# Nanobody design review: a Bacillaceae helix-turn-helix regulator

The target is a helix-turn-helix transcriptional regulator from Bacillaceae, possibly a single domain of it: MYILMQYRKNERLIKLRKEKGLTQKNLADALNMNQSMISCVETGKKEFGKENKVKVANYFGVTVEYLFYERYMNETA

The starting binder is a nanobody (VHH) of 126 residues: QVQLVESGGGLVQPGGSLRLSCAASGSIFSLNTMGWYRQAPGKQRELVAHITSSGTTVYADSVKGRFTISRDNAKNTVYLQMNSLKPEDTAVYYCNEWGPPLGYSGPGPYRGIDSWGQGTQVTVSS

Modelled complex:
């Protein structure tokens, strides 16, 4: 059961986490968040609030737009 | 522009200790996460440890209790204290610095720095 915008996997978050060699638990610990929240956001079951979007994006060194908004999906070099 | 210089690698006996250092320049060090990665021949590069700008640490399970990451923002330097070294710790160790974008312009790459050092060899062998 999925609603398109609410249940889309966050592929960029998954990719960035794996690029840094982090488990979901590692990332949750680094951000002071629950691991279940990381899992739910990655699978599209939940979305971070705006302050947490900024925190996660800053942690990975990317813009909020790149990580959470699809207009930047075609960006790699 | 951003430069990371690792030092402190070498040859050590099993059970020994080494302290790696990584001096950073060309960035605002205190805003960034610093990490140590390692790569053994024929293997993928893997996380060893990282320390965020706020001081939160993450360790790979294989090094917990033996390795300690720390940072000195006044010296723009990150350290990895490696104790109880084992042959399986043999690898090239790389320093990595990443952080938020500063001064972005236009539609294009939306990523801040993500810089790597040249690596320092650690060999644990009898």
């Amino acid at each position: 059961m999925y609603i398109l915008m609410q249940y889309r996997k966050n592929e960029r978050l998954i990719k960035l986490r794996k690029e840094k060699g982090l488990t979901q638990k590692n990332l949750a610990d680094a951000l002071n968040m629950n691991q279940s929240m990381i899992s739910c956001v990655e699978t599209g079951k939940k979305e971070f609030g705006k302050e947490n979007k900024v925190k996660v994006a800053n942690y990975f060194g990317v813009t909020v737009e790149y990580l959470f908004y699809e207009r930047y999906m075609n960006e790699t070099a | 522009q951003v430069q990371l210089v690792e030092s402190g690698g070498g040859l050590v006996q099993p059970g020994g200790s080494l302290r790696l250092s990584c001096a950073a320049s060309g960035s605002i060090f205190s805003l960034n996460t610093m990490g140590w990665y390692r790569q053994a021949p024929g293997k993928q590069r893997e996380l060893v440890a990282h320390i965020t700008s706020s001081g939160t640490t993450v360790y790979a399970d294989s090094v917990k209790g033996r390795f300690t990451i720390s940072r000195d923002n006044a010296k723009n330097t990150v350290y990895l204290q490696m104790n109880s070294l084992k042959p399986e710790d043999t690898a090239v160790y790389y320093c990595n610095e990443w952080g938020p974008p500063l001064g972005y312009s236009g539609p294009g790459p939306y990523r801040g720095i993500d810089s790597w050092g040249q690596g320092t060899q650690v060999t644990v062998s009898s």

Numbering is sequential along each chain and follows no antibody scheme. All structures and binding effects here are computed predictions, not measurements.

The site on the target combines helical residues, including Lys20, Asn26, Ala30, Asn58, Tyr59 and Tyr66, with a loop running from Gly61 to Thr63. In the starting model, the binder's CDR2 lies against Asn26, Ala30 and Tyr59, while its CDR3 follows the stretch from Asn58 to Thr63. Binder residues Tyr37, Asn96, Trp98 and Asp114 surround the target's Lys20.

Each mutant is compared with the parent, meaning the best design so far. Substitutions always refer to the binder.

## Around target Tyr59 and the adjoining loop

Y59S, applied to the starting design, yields a binder predicted to be equivalent to the parent. The binder's own Tyr59, in CDR2, only grazes target Asn26, and serine does the same. The ring seems to contribute little at this edge, and the parent stays.

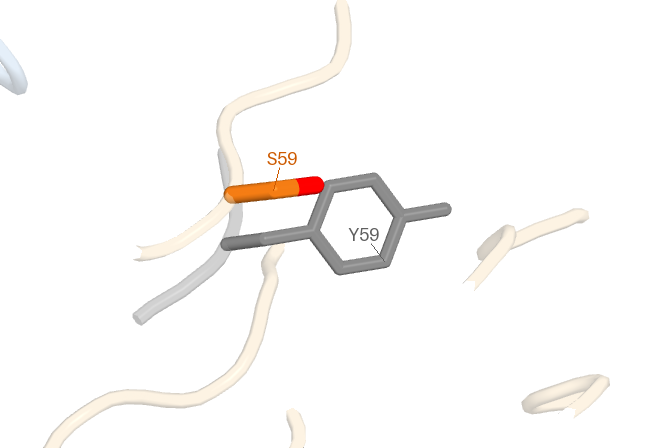
Y59S, with the old side chain in gray and the new one in orange; target residues, blue in the close-ups, are too distant to be drawn here. Here and below, any dashes link polar atoms that lie close in one sampled model; a bond that most other predictions lack is treated as absent in the text.

W98Y lowers predicted binding sharply. In the parent, Trp98 of CDR3 rests against target Lys20, Tyr59 and Phe60 and hydrogen bonds to the Tyr59 backbone. The mutant cannot be placed reliably, so its contacts are unknown. Tyrosine is still aromatic, but it probably cannot reproduce both the indole's broad face and the position of its NH donor.

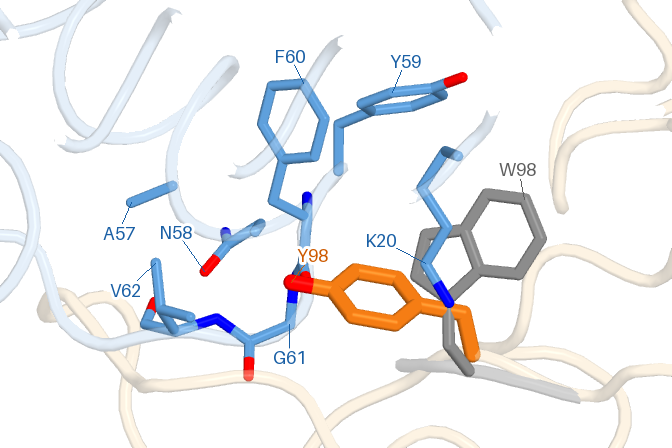
W98Y laid onto the parent's pose, near target Lys20, Tyr59 and Phe60.

The Y110N mutant is expected to bind less tightly than the parent. Tyr110, in CDR3, makes a backbone-to-backbone hydrogen bond with target Thr63, and with asparagine the binding mode becomes uncertain. Asparagine has the same backbone groups, so the contacts do not explain the loss; a change in the loop's preferred shape is one possibility.

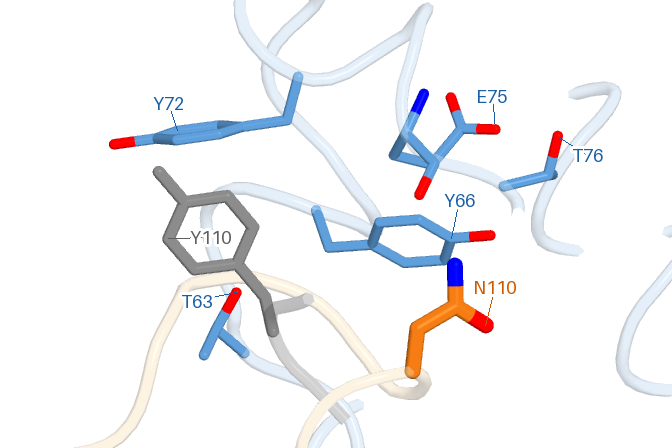
Y110N laid onto the parent's pose, near target Thr63 and Tyr66.

For modelled binding, Y110R + G112V is harmful. Both CDR3 positions pair with the target's backbone in the parent, Tyr110 at Thr63 and Gly112 at Gly61, and the mutant gives no dependable complex. A branched valine could hinder the close approach that glycine allows, but the effects of the two substitutions cannot be separated.

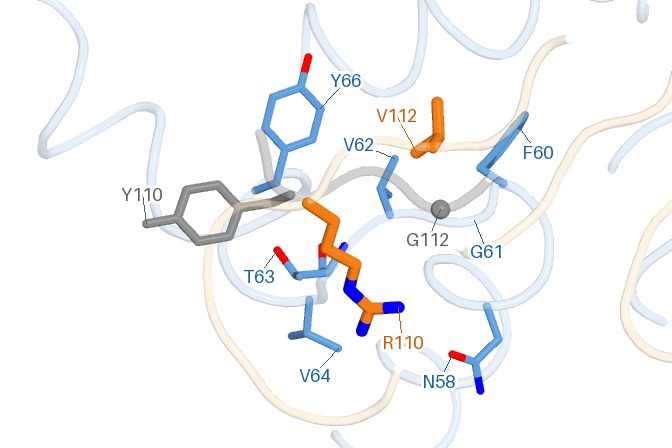
Y110R + G112V beside target Gly61, Val62, Thr63 and Tyr66.

H50F yields a looser binder in the prediction. His50, in CDR2, both lies against target Tyr59 and hydrogen bonds to it. Phenylalanine offers a ring with no donor or acceptor, and the mutant's placement is unresolved. The likely lesson is that this position needs polarity as well as a flat surface.

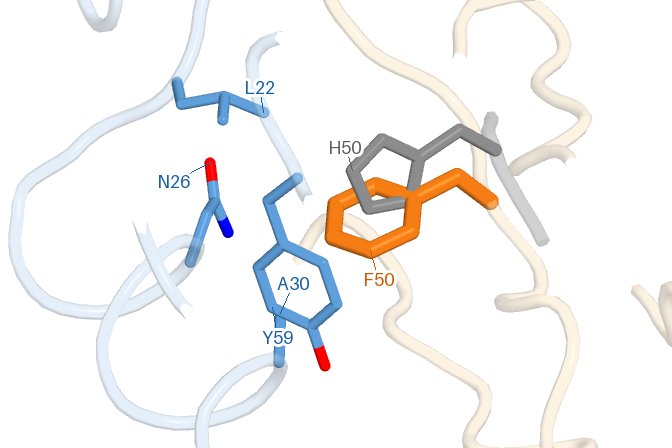
H50F among target Leu22, Asn26, Ala30 and Tyr59.

G112N + D114A causes a large drop in computed binding. In the parent's CDR3, Gly112 bonds to the backbone of target Gly61 and Asp114 forms a salt bridge with target Lys20. Alanine cannot supply that charge, and asparagine adds bulk where the backbones meet. Either could be responsible, and no trustworthy model of the complex emerges. The starting design remains the parent.

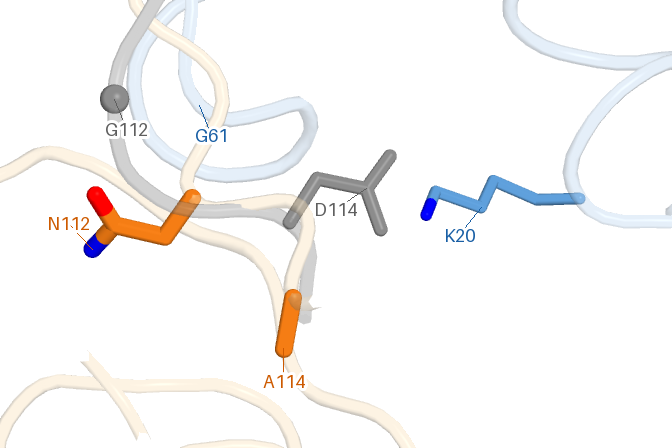
G112N + D114A laid onto the parent's pose, with target Lys20 and Gly61.

## The rim at target Ala30

The T56N + P101Y mutant is predicted to bind far more tightly than the parent. In CDR2, Thr56 simply rests on target Ala30, whereas Asn56 keeps that contact and adds a hydrogen bond to the Ala30 backbone. In CDR3, Pro101 lies on target Gly61 and Val62, but Tyr101 finds no consistent partner. Elsewhere, binder Thr52 gains contact with Ala30 and binder Pro109 with target Tyr66.

An amide suits exposed backbone near a helix end, while removing a proline may let CDR3 settle differently. Neither substitution is tested alone, so the credit belongs to the pair. Both are carried forward in the new parent.

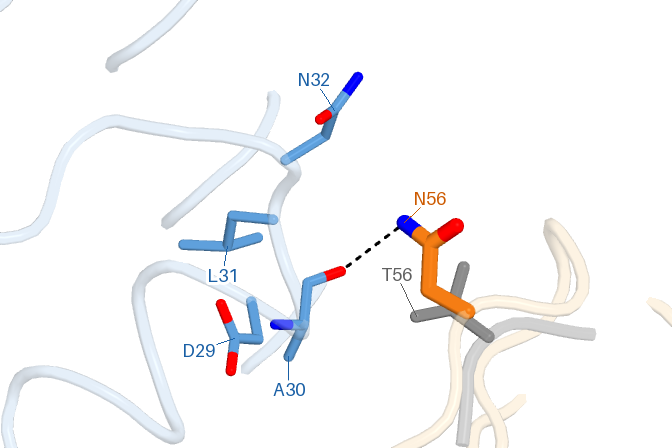
The T56N substitution beside target Asp29, Ala30, Leu31 and Asn32.

N56L makes no appreciable difference to predicted binding. Leucine gives up the hydrogen bond to target Ala30 and only skims Asp29, Ala30 and Asn32; the contact between binder Pro109 and target Tyr66 also goes. This tolerance argues against the Asn56 hydrogen bond as the sole source of the preceding gain. The parent keeps Asn56.

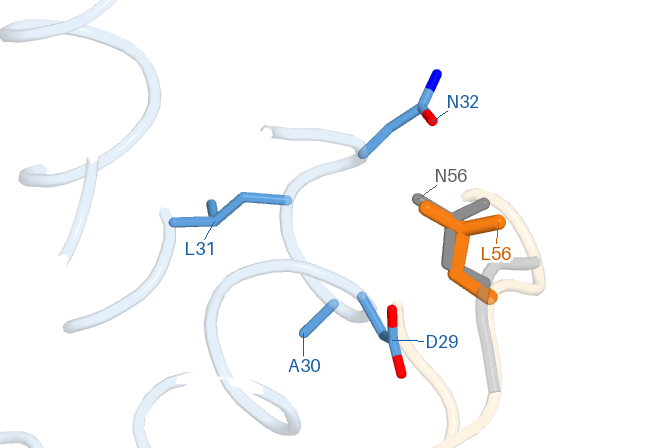
N56L beside target Asp29, Ala30, Leu31 and Asn32.

## Along target Asn58 to Gly61

T33V + P100G yields a binder modelled as comparable to the parent. In CDR1, valine presses against target Tyr59, which Thr33 scarcely reaches. In CDR3, Gly100 exchanges proline's packing on target Asn58 for a backbone hydrogen bond to it. Binder Tyr101 now meets Asn58 and Val62, and binder Arg111 bonds to the Gly61 backbone. The added contacts bring no net benefit, perhaps because a more flexible loop costs more to order, and the pair is not kept.

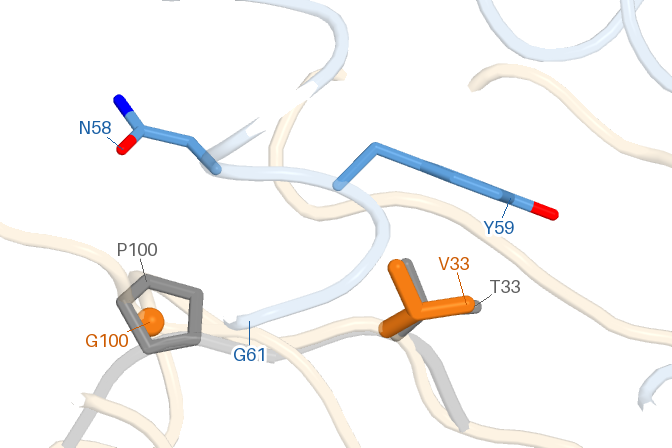
T33V + P100G near target Asn58, Tyr59 and Gly61.

P100R + R111S also keeps predicted binding steady. Arg100 retains the packing on target Asn58 and adds a hydrogen bond to it. Arg111, which in this parent only brushes target Gly61, becomes a serine that pairs with it backbone to backbone. Position 100 evidently accepts quite different residues in these combinations, and the new polar contacts may just replace bonds to water. The parent is unchanged.

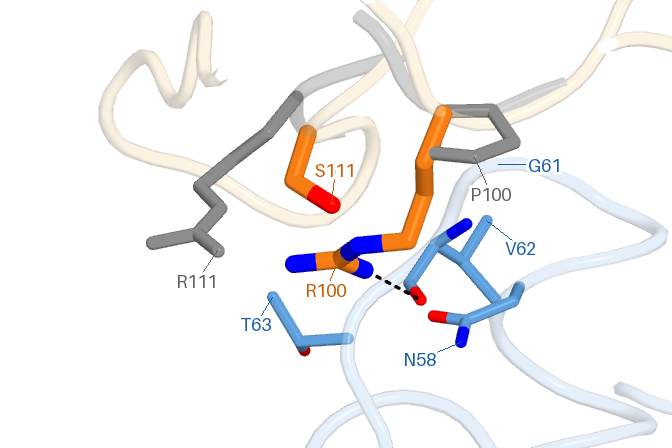
P100R + R111S along target Asn58, Gly61, Val62 and Thr63.

The Y59R + G112L mutant is expected to bind much less tightly than the parent. Binder Arg59 stays at the fringe of target Asn26, as tyrosine does. Leu112 loses glycine's backbone hydrogen bond to target Gly61 and hardly reaches that residue. The lost bond and the earlier tolerance of Y59S point toward position 112, although a cost from the new arginine cannot be excluded.

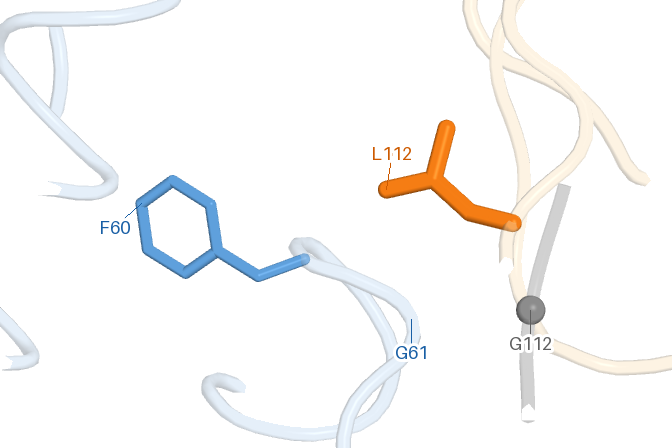
The G112L substitution next to target Phe60 and Gly61.

W98S is severely harmful to computed binding. Serine is too small to cover the surface that Trp98 spans across target Lys20, Tyr59 and Phe60, and probably too short to replace its bond to the Tyr59 backbone. As with tyrosine, no reliable binding mode is found. Together the two mutants suggest that the indole itself matters, since neither a smaller ring nor a small polar group stands in for it.

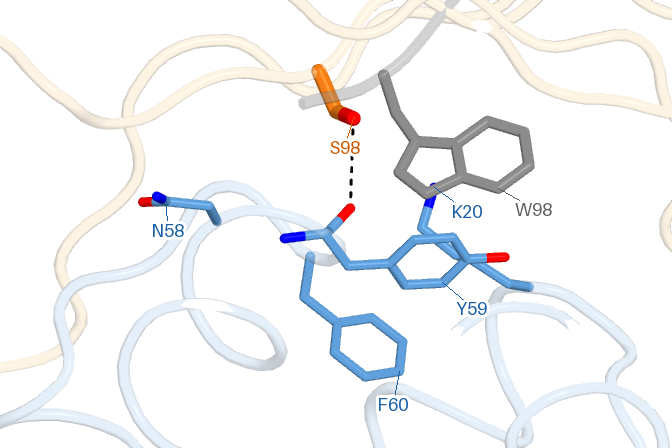
W98S with target Lys20, Asn58, Tyr59 and Phe60.

G99Y + P100A yields a far looser binder in the prediction. In the parent, Gly99 lightly contacts target Asn58 and Gly61, and Pro100 lies on Asn58; the mutant's position on the target is uncertain. Because other pairs tolerate the loss of Pro100, the bulky ring at 99 is the likelier cause, though it is not tested alone. It may crowd the target or bend the loop beside Trp98. Neither substitution is retained.

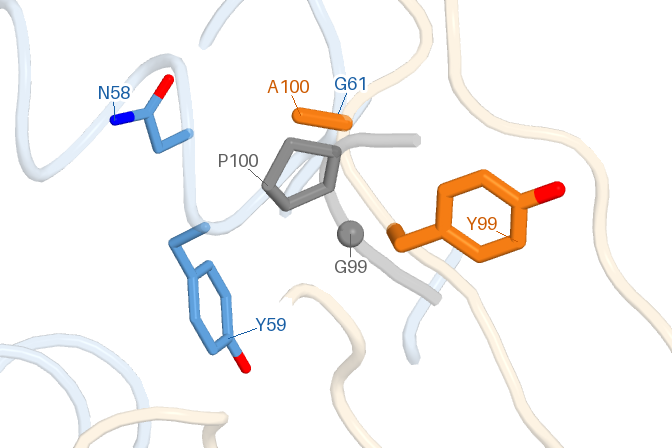
G99Y + P100A near target Asn58, Tyr59 and Gly61.

## The flanks at target Tyr66, Asn26 and Glu19

Y110K raises predicted binding. In the current parent, Tyr110 no longer bonds to target Thr63 and makes only glancing contact with Gly61 and Val62. Lys110 lies against Thr63, and neighbouring Arg111 gains a hydrogen bond to target Tyr66 as Pro109 leaves that residue.

No salt bridge appears, so the benefit may come from a long, flexible side chain letting the loop seat better. Asparagine is shorter, and arginine is tried only alongside G112V; both also belong to the earlier parent, which limits the comparison. Y110K is carried forward.

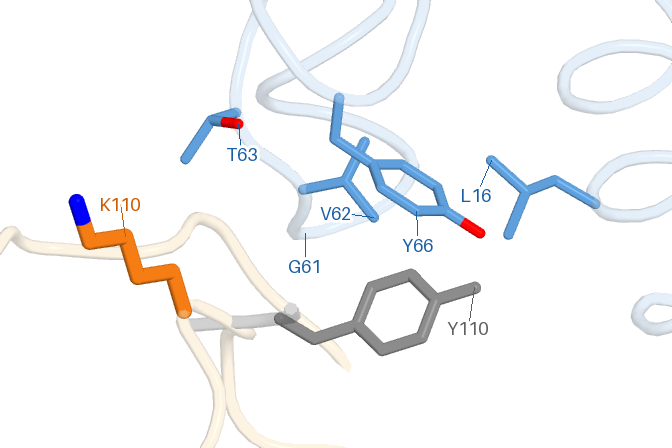
Y110K near target Gly61, Val62, Thr63 and Tyr66.

The R111F mutant is predicted to bind less tightly than this new parent. Arg111 lies on target Val62 and hydrogen bonds to Tyr66. Phenylalanine packs against both but cannot make the bond, and added contact between binder Trp98 and target Phe60 does not compensate. A polar side chain seems preferable, which also fits the tolerance of serine in an earlier pair. Arg111 stays.

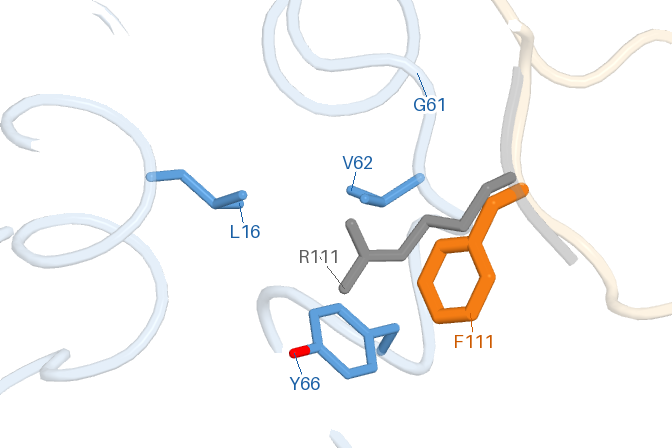
R111F among target Leu16, Gly61, Val62 and Tyr66.

For modelled binding, V58Q is very harmful. Binder Val58, in CDR2, sits against target Asn26 and Ala30. Glutamine keeps those contacts and extends to Asp29, but gains no hydrogen bond, and binder His50 loses its packing on target Tyr59. The longer, polar side chain plausibly unsettles a close fit, so valine is retained.

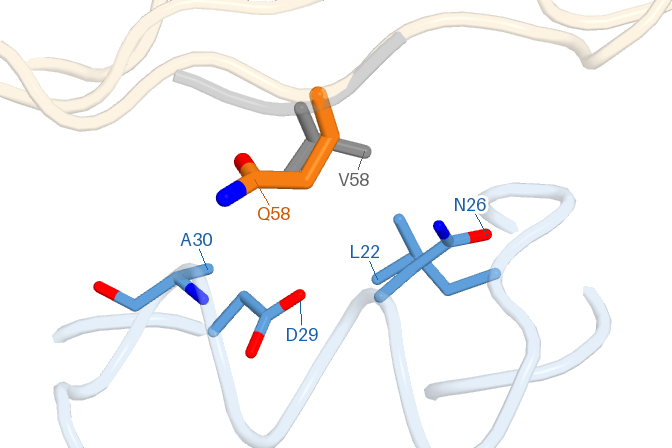
V58Q against target Leu22, Asn26, Asp29 and Ala30.

G112R yields a much looser binder in the prediction. Arginine forms a salt bridge with target Glu19 and rests on Gly61, while binder His50 picks up contact with target Leu22. However, the backbone hydrogen bond to Gly61 is gone, binder Tyr101 and Lys110 come off target Thr63, and Arg111 comes off Val62. This mutant isolates position 112 and suggests that a side chain there disrupts the seating of CDR3, consistent with the valine, asparagine and leucine pairs. The parent keeps its glycine.

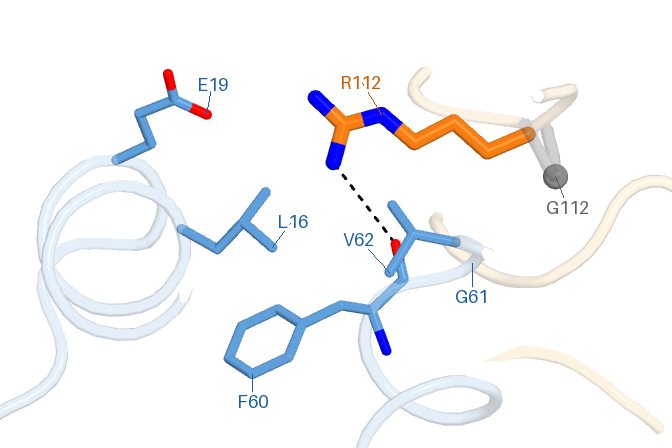
G112R near target Leu16, Glu19, Phe60, Gly61 and Val62.

## What the target wants

The best design carries T56N + P101Y + Y110K. It is predicted to bind far better than the start, and its interface is modelled with confidence.

Its sequence is: QVQLVESGGGLVQPGGSLRLSCAASGSIFSLNTMGWYRQAPGKQRELVAHITSSGNTVYADSVKGRFTISRDNAKNTVYLQMNSLKPEDTAVYYCNEWGPYLGYSGPGPKRGIDSWGQGTQVTVSS

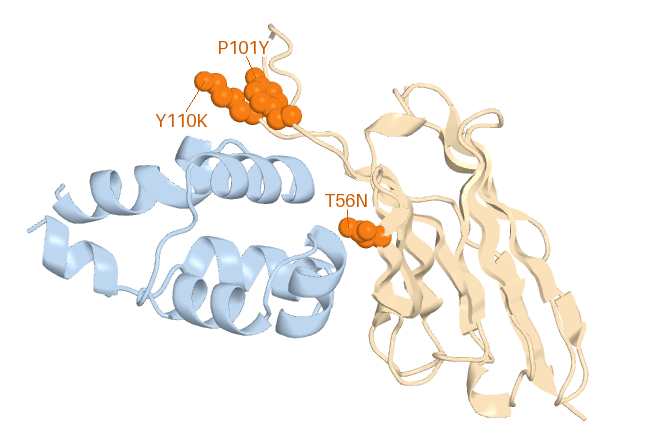
The final complex, with the target in pale blue, the binder in pale orange and the side chains that differ from the start as orange spheres.

The predictions favor a core built around target Tyr59 and Lys20: tryptophan at binder position 98, a ring that can hydrogen bond at 50, and a compact nonpolar residue at 58 against target Asn26 and Ala30. Binder Tyr37, Asn96 and Asp114 complete the setting for Lys20, although none is tested individually.

Along the target's Gly61 to Thr63 loop, they favor close backbone contact through glycine at binder position 112 and, less certainly, glycine at 99. Lysine at 110 suits target Thr63, and arginine at 111 reaches target Tyr66. Asn56 and Tyr101 are favored as a pair, with leucine also accepted at 56. Binder positions 33, 59 and 100 show some latitude.

The changes to avoid, on these predictions, are shrinking Trp98, putting phenylalanine at 50 or 111, lengthening Val58 into a polar residue, and adding a side chain at 112, even one that gains a salt bridge.